Side-chain changes in an antibody Fv directed at a Rieske 2Fe-2S family protein

Target, a Rieske 2Fe-2S family protein from Pseudomonadota (possibly a single domain): MAFEDVCKQSLLGEGELVPLTVGKKEIVILWPDGGEPKAYDARCPHEGVSLGRGDFNGRILYCIAHGWVFDGRSGRCLQPTGWCMQEYPMRIENGMVQVDVSGA

Starting Fv: VH: QVQLVQSGAEVKKPGASVKVSCKASGYDDNKYYIHWVRQAPGQGLEWMGETLMLSPIITYNEKFKGKATMTRDTSTSTAYMELSSLRSEDTAVYYCTIERLNHNRLKYWGQGTLVTVSS VL: DIVMTQTPLSLSVTPGQPASISCRSSQSLVSPYGINRLEWYLQKPGQSPKLLIYKASNRASGVPDRFSGSGSGTDFTLKISRVEAEDVGVYYCFQTYGESFTFGQGTKLEIK

Folding the sequences together gives this model.
Amino acid sequence: MAFEDVCKQSLLGEGELVPLTVGKKEIVILWPDGGEPKAYDARCPHEGVSLGRGDFNGRILYCIAHGWVFDGRSGRCLQPTGWCMQEYPMRIENGMVQVDVSGA
Amino acid sequence: QVQLVQSGAEVKKPGASVKVSCKASGYDDNKYYIHWVRQAPGQGLEWMGETLMLSPIITYNEKFKGKATMTRDTSTSTAYMELSSLRSEDTAVYYCTIERLNHNRLKYWGQGTLVTVSS
Amino acid sequence: DIVMTQTPLSLSVTPGQPASISCRSSQSLVSPYGINRLEWYLQKPGQSPKLLIYKASNRASGVPDRFSGSGSGTDFTLKISRVEAEDVGVYYCFQTYGESFTFGQGTKLEIK
Repeated sequence: MAFEDVCKQSLLGEGELVPLTVGKKEIVILWPDGGEPKAYDARCPHEGVSLGRGDFNGRILYCIAHGWVFDGRSGRCLQPTGWCMQEYPMRIENGMVQVDVSGA
Repeated sequence: QVQLVQSGAEVKKPGASVKVSCKASGYDDNKYYIHWVRQAPGQGLEWMGETLMLSPIITYNEKFKGKATMTRDTSTSTAYMELSSLRSEDTAVYYCTIERLNHNRLKYWGQGTLVTVSS
Repeated sequence: DIVMTQTPLSLSVTPGQPASISCRSSQSLVSPYGINRLEWYLQKPGQSPKLLIYKASNRASGVPDRFSGSGSGTDFTLKISRVEAEDVGVYYCFQTYGESFTFGQGTKLEIK
């Protein structure tokens, strides 16, 4: 377990996707409408295309290139089924967002 | 109001390097990309790459890998593009332009920096 | 790379007449929930490019309503309902769907 600072809490917005790095790892923080912000690996499970440039509408995240559809609240792929975005532990400490990518 | 101010025109000899700067003002949270776009004399626009200011995520057009190096200084809200091993075909106007995170459009543009490479 | 092909490459228009510019992509630019990653820019003589249209059909703020964009997937059109002298310049389509972004070759609009 190794939480690292990634950004100020004030930089996160409901309904937004925020691409960030933690060390060498690219991540996205996804804050669905009416839900909680969560940190995910930026690599799409399909072919590793970055989700950082994906289309997020506050509910659904679409991977650019190949159009995989993810549920923003759960991180599960809705089309095709059977896949998930890789979630990382996230916490807020002293106004800083911290993420633990050690389990990657 | 968002503004982008680029460094001034440069005249260089073949083999030299040049570093173009792009200072952004109007956003105070770094939630934006700076893109670089080239326009050779009499030619169209060509996308070179982008740098996210919030975090060191950089994407290059493959054509310019090894030629261009993009960096940023978040403390001054300034993006940089360095061109190495200049050749005459690198003569162009180099624009920076800004994309607010999640907006998917290049709304504001710098004034352009003419780089002339001549022997 | 996604190739963007504009037609015509130039056009000459009498003031007050309509103009239409086509842009065709080598691959579809529409996202799974209907967003087209296609933009239109105008570069007036001696100036930096300026955004006209984003997401294929949305007019940028401050852009006159005589400009409109349409199309989806691979075929896109920019229309100017009534050309004015200030509309002179080069129009570019631009895609942000691929990993690398590309402009069309440009369409020069002149006043006849």

The site on the target has three parts. Helical L11 and the strand from E16 to T21 form a largely hydrophobic surface, with E26 nearby. Helical R53 and loop residue D55 present opposite charges, and Y62 leads into a loop running from C63 to W68. Binder residues carry HC (heavy chain) or LC (light chain), and residues without a prefix belong to the target. Numbering is sequential along each chain. All structures and binding outcomes described here are computed, not measured.

1. The variant HC D29E/HC I57L shows a large loss of predicted affinity. In the starting design, HC I57 in CDR-H2 lies against P19, L20, T21 and E26, while HC D29 in CDR-H1 only grazes L11. The mutant cannot be placed reliably on the target. The branching of isoleucine may suit this strand better than that of leucine, but the two changes cannot be separated. Neither is kept.

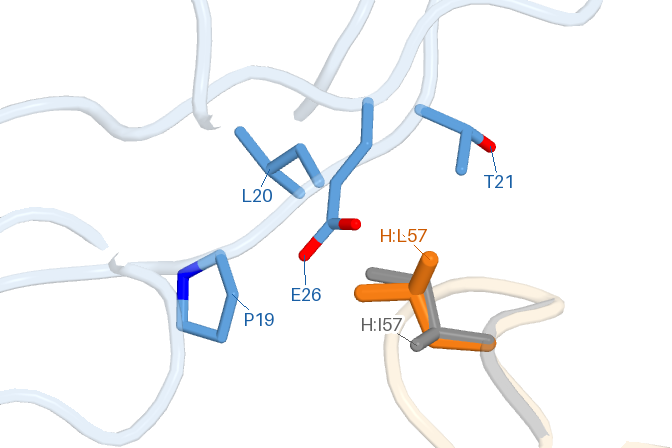
HC I57L beside target P19, L20, T21 and E26, with the old side chain in gray, the new one in orange and target residues in blue. Each close-up shows one of several predicted models, with close polar atoms joined by dashes; the discussion ignores those that don't recur across predictions.

2. If we introduce LC R37T, the prediction is much looser binding. LC R37 in CDR-L1 forms a salt bridge with D55 and a hydrogen bond to the backbone of R53, despite lying near that residue's positive charge. The mutant yields no dependable model of the complex. Threonine is uncharged and probably too short to replace these bonds, whose value appears to outweigh any repulsion. The starting design is retained.

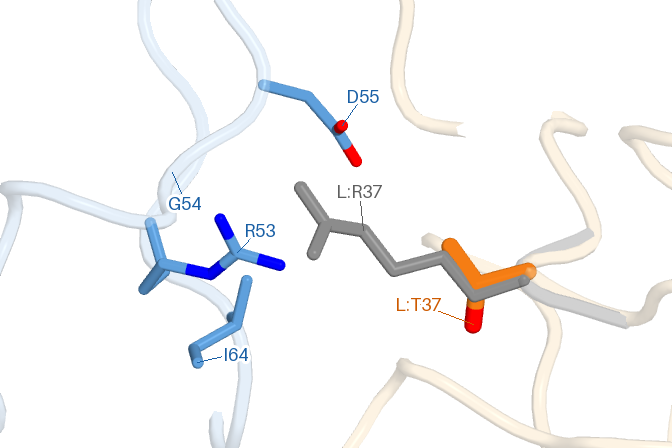
LC R37T, overlaid on the earlier design's pose, with target R53, G54, D55 and I64.

3. According to the prediction, LC Y33N/LC Y97F makes the binder better at holding the target. LC Y33 in CDR-L1 rests on N57 and Y62, whereas the smaller asparagine meets D55 and Y62. In CDR-L3, LC Y97 contacts A65 and its replacement contacts I64. Dropping the hydroxyl may suit this nonpolar stretch of loop, although either change could account for the gain. Both are carried forward.

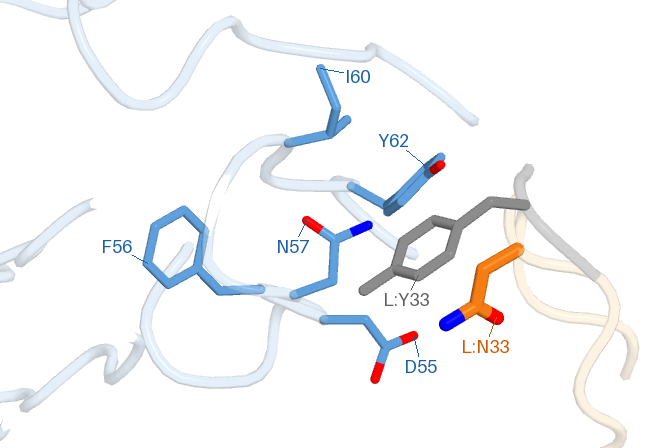
LC Y33N with target D55, F56, N57, I60 and Y62.

4. Assuming the binder acquires HC I57L/HC N104Y, the complex is expected to be far less stable. HC I57 covers P19 to T21 and E26 beforehand, and HC N104 in CDR-H3 makes marginal contact with D55. No trustworthy binding mode emerges for the mutant. HC I57L is shared with mutant 1 and is therefore suspect, but a bulky tyrosine near D55 could also be responsible. Both changes are discarded.

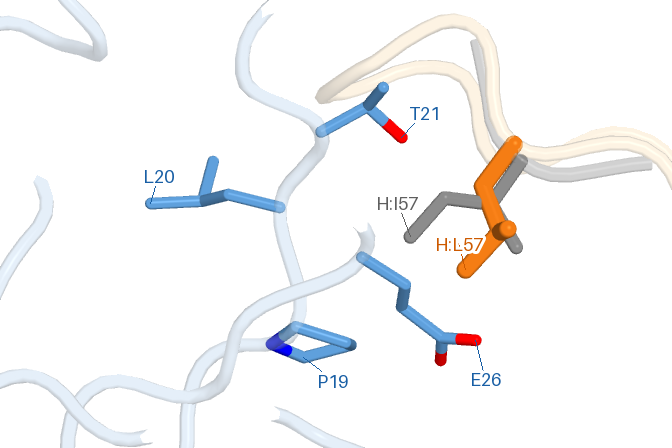
HC I57L with target P19, L20, T21 and E26.

5. Next to the best design so far, the HC E50F variant is predicted to bind better. HC E50 in CDR-H2 forms a salt bridge with R53, and the phenylalanine lies against the same arginine. An aromatic face can interact favorably with a guanidinium group, and with HC E99 available to pair with the charge, a second carboxylate may be unnecessary. Elsewhere, a hydrogen bond to D55 passes from LC S31 to LC N33. The change is kept.

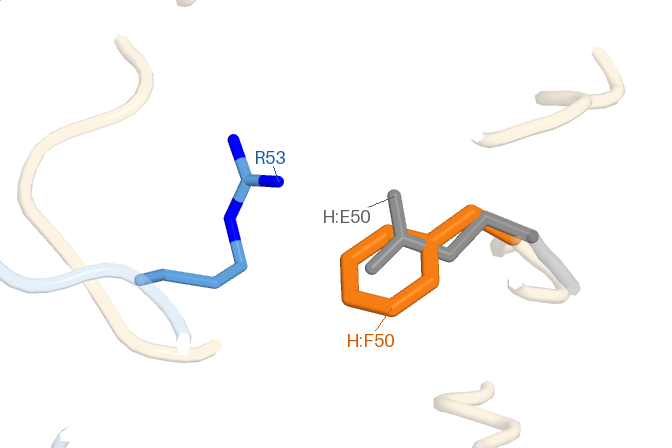
HC E50F with target R53.

6. The variant LC N33F gives a gain in predicted affinity. LC N33 hydrogen-bonds to D55 and touches Y62, while the phenylalanine gives up that bond and spreads across D55, N57, I60 and Y62. Covering the nonpolar surfaces of I60 and Y62 plausibly repays the loss. HC Y33 also gains contact with R53, and LC S31 with Y62, as HC L54 leaves L11 and LC P32 leaves G67. This mutant becomes the best design so far.

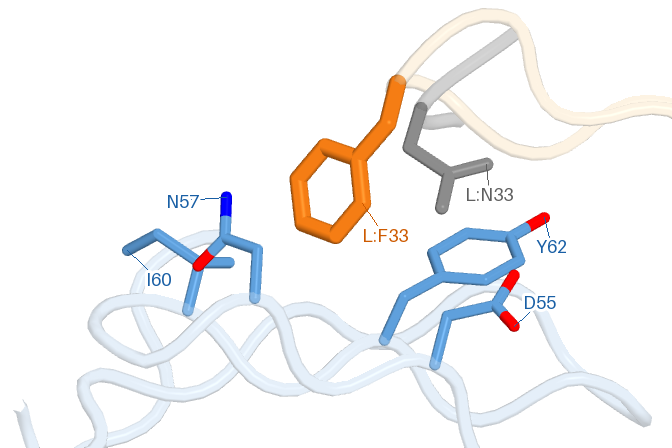
LC N33F with target D55, N57, I60 and Y62.

7. If we introduce HC L54F/LC F33Y/LC I35P, we see tighter predicted binding. HC L54 in CDR-H2 reaches only L20, but phenylalanine spans the hydrophobic patch of L11, V18, P19 and L20. In CDR-L1, proline settles against D55 and Y62, where LC I35 hardly reaches D55. The restored LC Y33 gives up the broad contacts of LC F33 and merely brushes Y62. New hydrogen bonds link HC N104 to D55 and LC S31 to the C63 backbone, while one from HC S55 to T21 disappears. Fuller hydrophobic coverage and a stiffer CDR-L1 may both contribute, and all three changes go forward together.

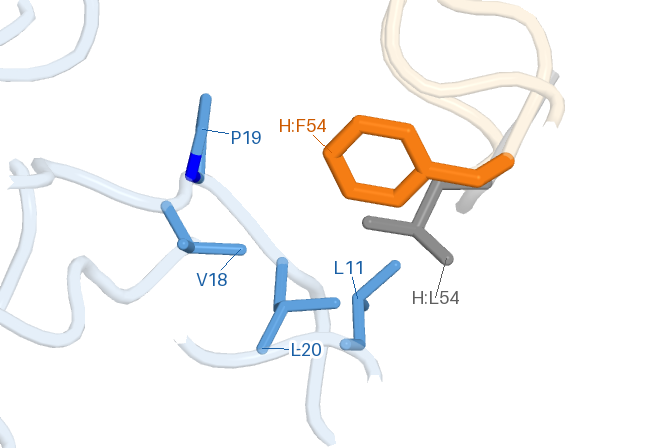
HC L54F with target L11, V18, P19 and L20.

8. According to the prediction, HC F50E/HC F54L/LC S31N makes the binder worse at holding the target. HC E50 recovers its salt bridge with R53, and HC L54 keeps L11 and L20 but loses V18 and P19. In CDR-L1, LC N31 preserves the serine's contacts and adds hydrogen bonds to the backbones of G67 and W68. The added polar bonds seem not to compensate for removing the two rings, although the asparagine's own effect is unknown. The mutant is set aside.

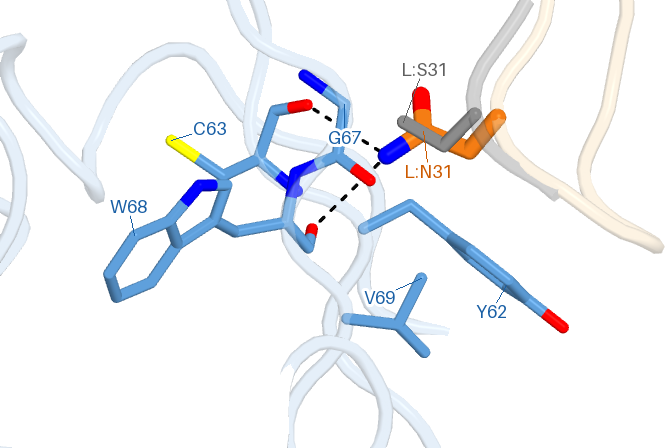
LC S31N with target Y62, C63, G67, W68 and V69.

9. Assuming the binder acquires HC N104I, the modelled complex is less stable. HC N104 hydrogen-bonds to D55 in the best design so far, whereas isoleucine finds no lasting partner. A nonpolar side chain cannot donate a bond to the carboxylate, which probably explains part of the loss. Among other adjustments, LC S31 switches its hydrogen bond from the C63 backbone to D55. The asparagine stays.

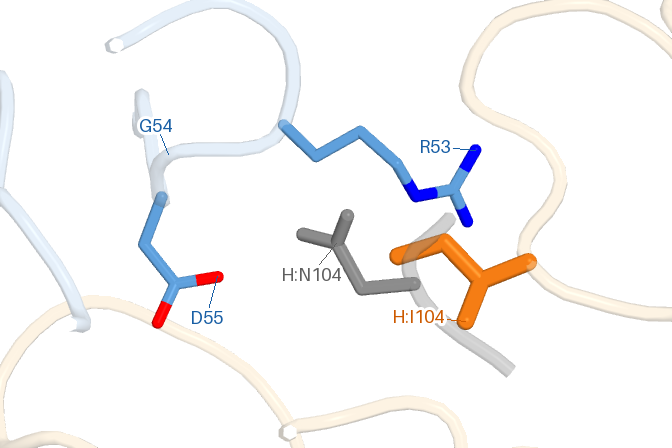
HC N104I with target R53, G54 and D55.

10. Next to the best design so far, the HC K31T/HC S55Y variant is predicted to bind far worse. HC K31 in CDR-H1 forms a salt bridge with E16 and a hydrogen bond to the L11 backbone. Threonine still touches L11 but makes neither bond. In CDR-H2, HC Y55 keeps the serine's contact with L20 and extends to V6, bonding to its backbone. The Fv shifts on the target, and HC F54 loses L11, V18 and P19. The missing charge, the added bulk or both could cause this displacement, and neither change is kept.

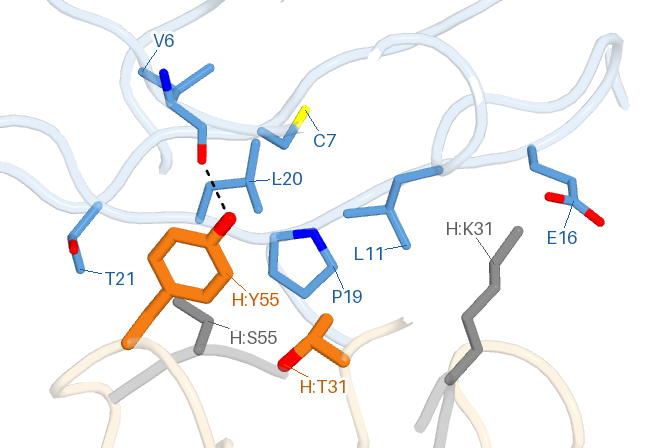
HC S55Y and HC K31T with target V6, C7, L11, E16, P19, L20 and T21.

11. The variant HC E99S brings a large loss of predicted affinity. HC E99 in CDR-H3 forms a salt bridge with R53, while serine makes no persistent contact. The binder moves, separating HC Y33 from R53, HC L101 from P19 and HC N102 from L17. With HC E50 already replaced, this glutamate is the binder's only salt-bridge partner for R53, which may be why its removal costs so much. It is retained.

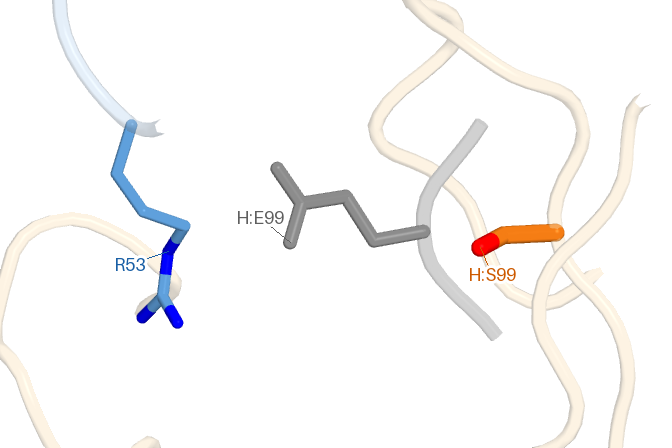
HC E99S with target R53.

12. If we introduce LC P35L, much looser binding is expected. LC P35 sits against both D55 and Y62, but leucine meets only D55. Nearby, LC S31 loses its bond to the C63 backbone and its contact with G67, and LC P32 parts from Q79. These losses along CDR-L1 suggest that proline holds the loop in a shape that a more flexible hydrophobic residue does not. The proline stays.

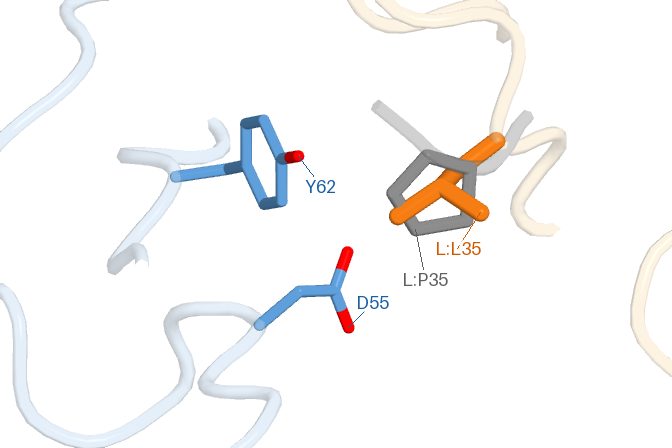
LC P35L with target D55 and Y62.

13. According to the prediction, HC K31Y/HC S55D/LC G34Q makes the binder much worse at holding the target. HC Y31 remains against L11 but lacks the lysine's backbone hydrogen bond and its salt bridge with E16. HC D55 keeps L20 and adds hydrogen bonds to T21. In CDR-L1, LC Q34 contacts target D55, where glycine only skims Y62. Meanwhile, HC L52 and HC F54 both lose P19. Removal of the lysine is a plausible cause, as in mutant 10, but it is not tested alone. None of the changes is adopted.

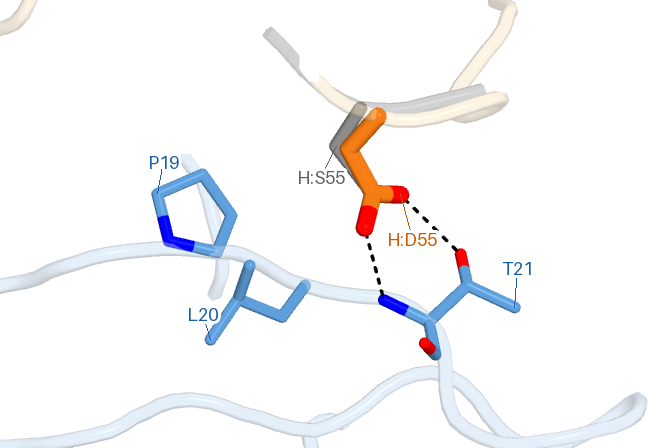
HC S55D with target P19, L20 and T21.

14. Assuming the binder acquires HC S55H, the complex is predicted to be less stable. HC S55 touches only L20, while histidine also lies on T21 and hydrogen-bonds to it and to the V6 backbone. However, HC F54 loses P19 and HC P56 loses T21. The contact between HC F54 and P19 vanishes in every mutant that enlarges HC S55, suggesting that a bigger side chain gains its own bonds by unseating its neighbors. The serine is retained.

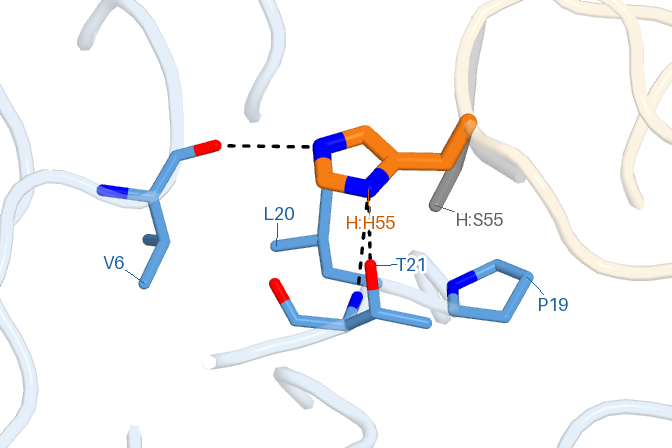
HC S55H with target V6, P19, L20 and T21.

15. Next to the best design so far, the LC L29V variant is predicted to bind about equally well. Neither side chain at this CDR-L1 position engages the target consistently, so a conservative change is plausibly tolerated. LC P32 picks up contact with G67, and LC R37 packs against D55, without evident benefit. The change is not carried forward.

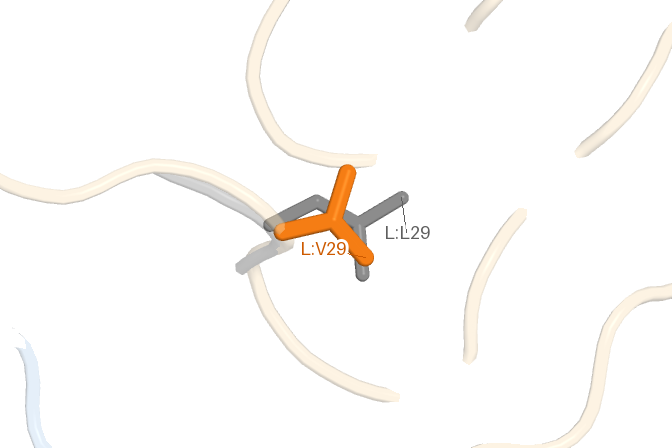
LC L29V, with no target residue near enough to be drawn.

16. The variant LC F101M gives approximate parity in predicted affinity. LC F101 in CDR-L3 is at the very edge of contact with R53, as is the methionine, so the ring probably contributes little in this design. LC R37 gains contact with I64, while HC L101 loses P19. The phenylalanine is left in place.

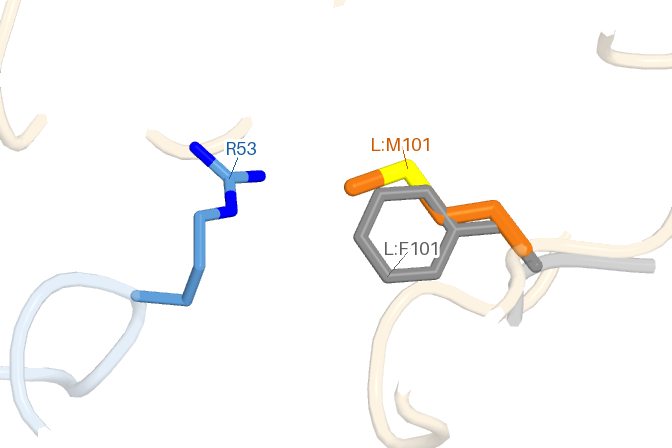
LC F101M with target R53.

The best design overall is mutant 7, which is predicted to bind far better than the starting Fv and has a confidently modelled interface. It carries HC E50F/HC L54F/LC I35P/LC Y97F, with LC position 33 back at its original tyrosine.

Final Fv: VH: QVQLVQSGAEVKKPGASVKVSCKASGYDDNKYYIHWVRQAPGQGLEWMGFTLMFSPIITYNEKFKGKATMTRDTSTSTAYMELSSLRSEDTAVYYCTIERLNHNRLKYWGQGTLVTVSS VL: DIVMTQTPLSLSVTPGQPASISCRSSQSLVSPYGPNRLEWYLQKPGQSPKLLIYKASNRASGVPDRFSGSGSGTDFTLKISRVEAEDVGVYYCFQTFGESFTFGQGTKLEIK

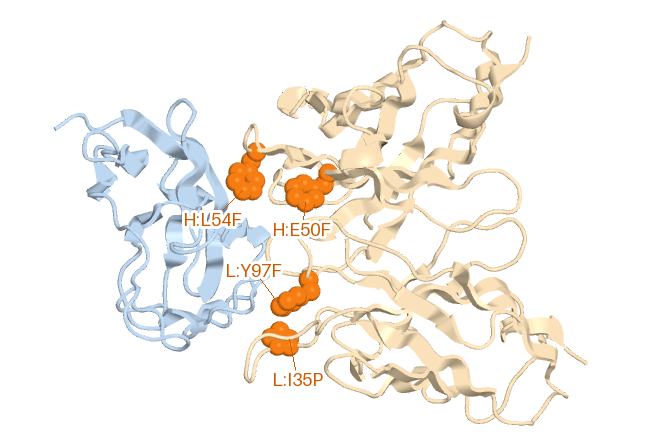
The whole final complex, with the target in pale blue, the binder in pale orange and side chains that differ from the start as orange spheres.

On the target's hydrophobic surface, the predictions favor broad nonpolar coverage. HC F54 spans L11 and V18 to L20, supported by HC L52, HC I57 and HC L101 around P19. A small serine is preferred at HC position 55, and lysine at HC position 31 ties the edge of the patch to E16. HC K31 and HC I57 are best left alone, although the evidence for them, as for HC F54, comes only from combined changes.

At the charged pair, the predictions favor both an aromatic ring and a carboxylate for R53, supplied by HC F50 and HC E99. Target D55 is best served by the positive charge of LC R37 and a hydrogen-bond donor, HC N104. Around Y62 and the following loop, the favored design has proline at LC position 35, LC S31 bonded to the C63 backbone, and a nonpolar ring at LC position 97 against I64 and A65.

The predictions argue against removing the salt bridges of HC E99 or LC R37, making HC N104 hydrophobic, exchanging LC P35 for leucine, or enlarging HC S55. They give no support to adding hydrogen bonds at the expense of the packing around P19.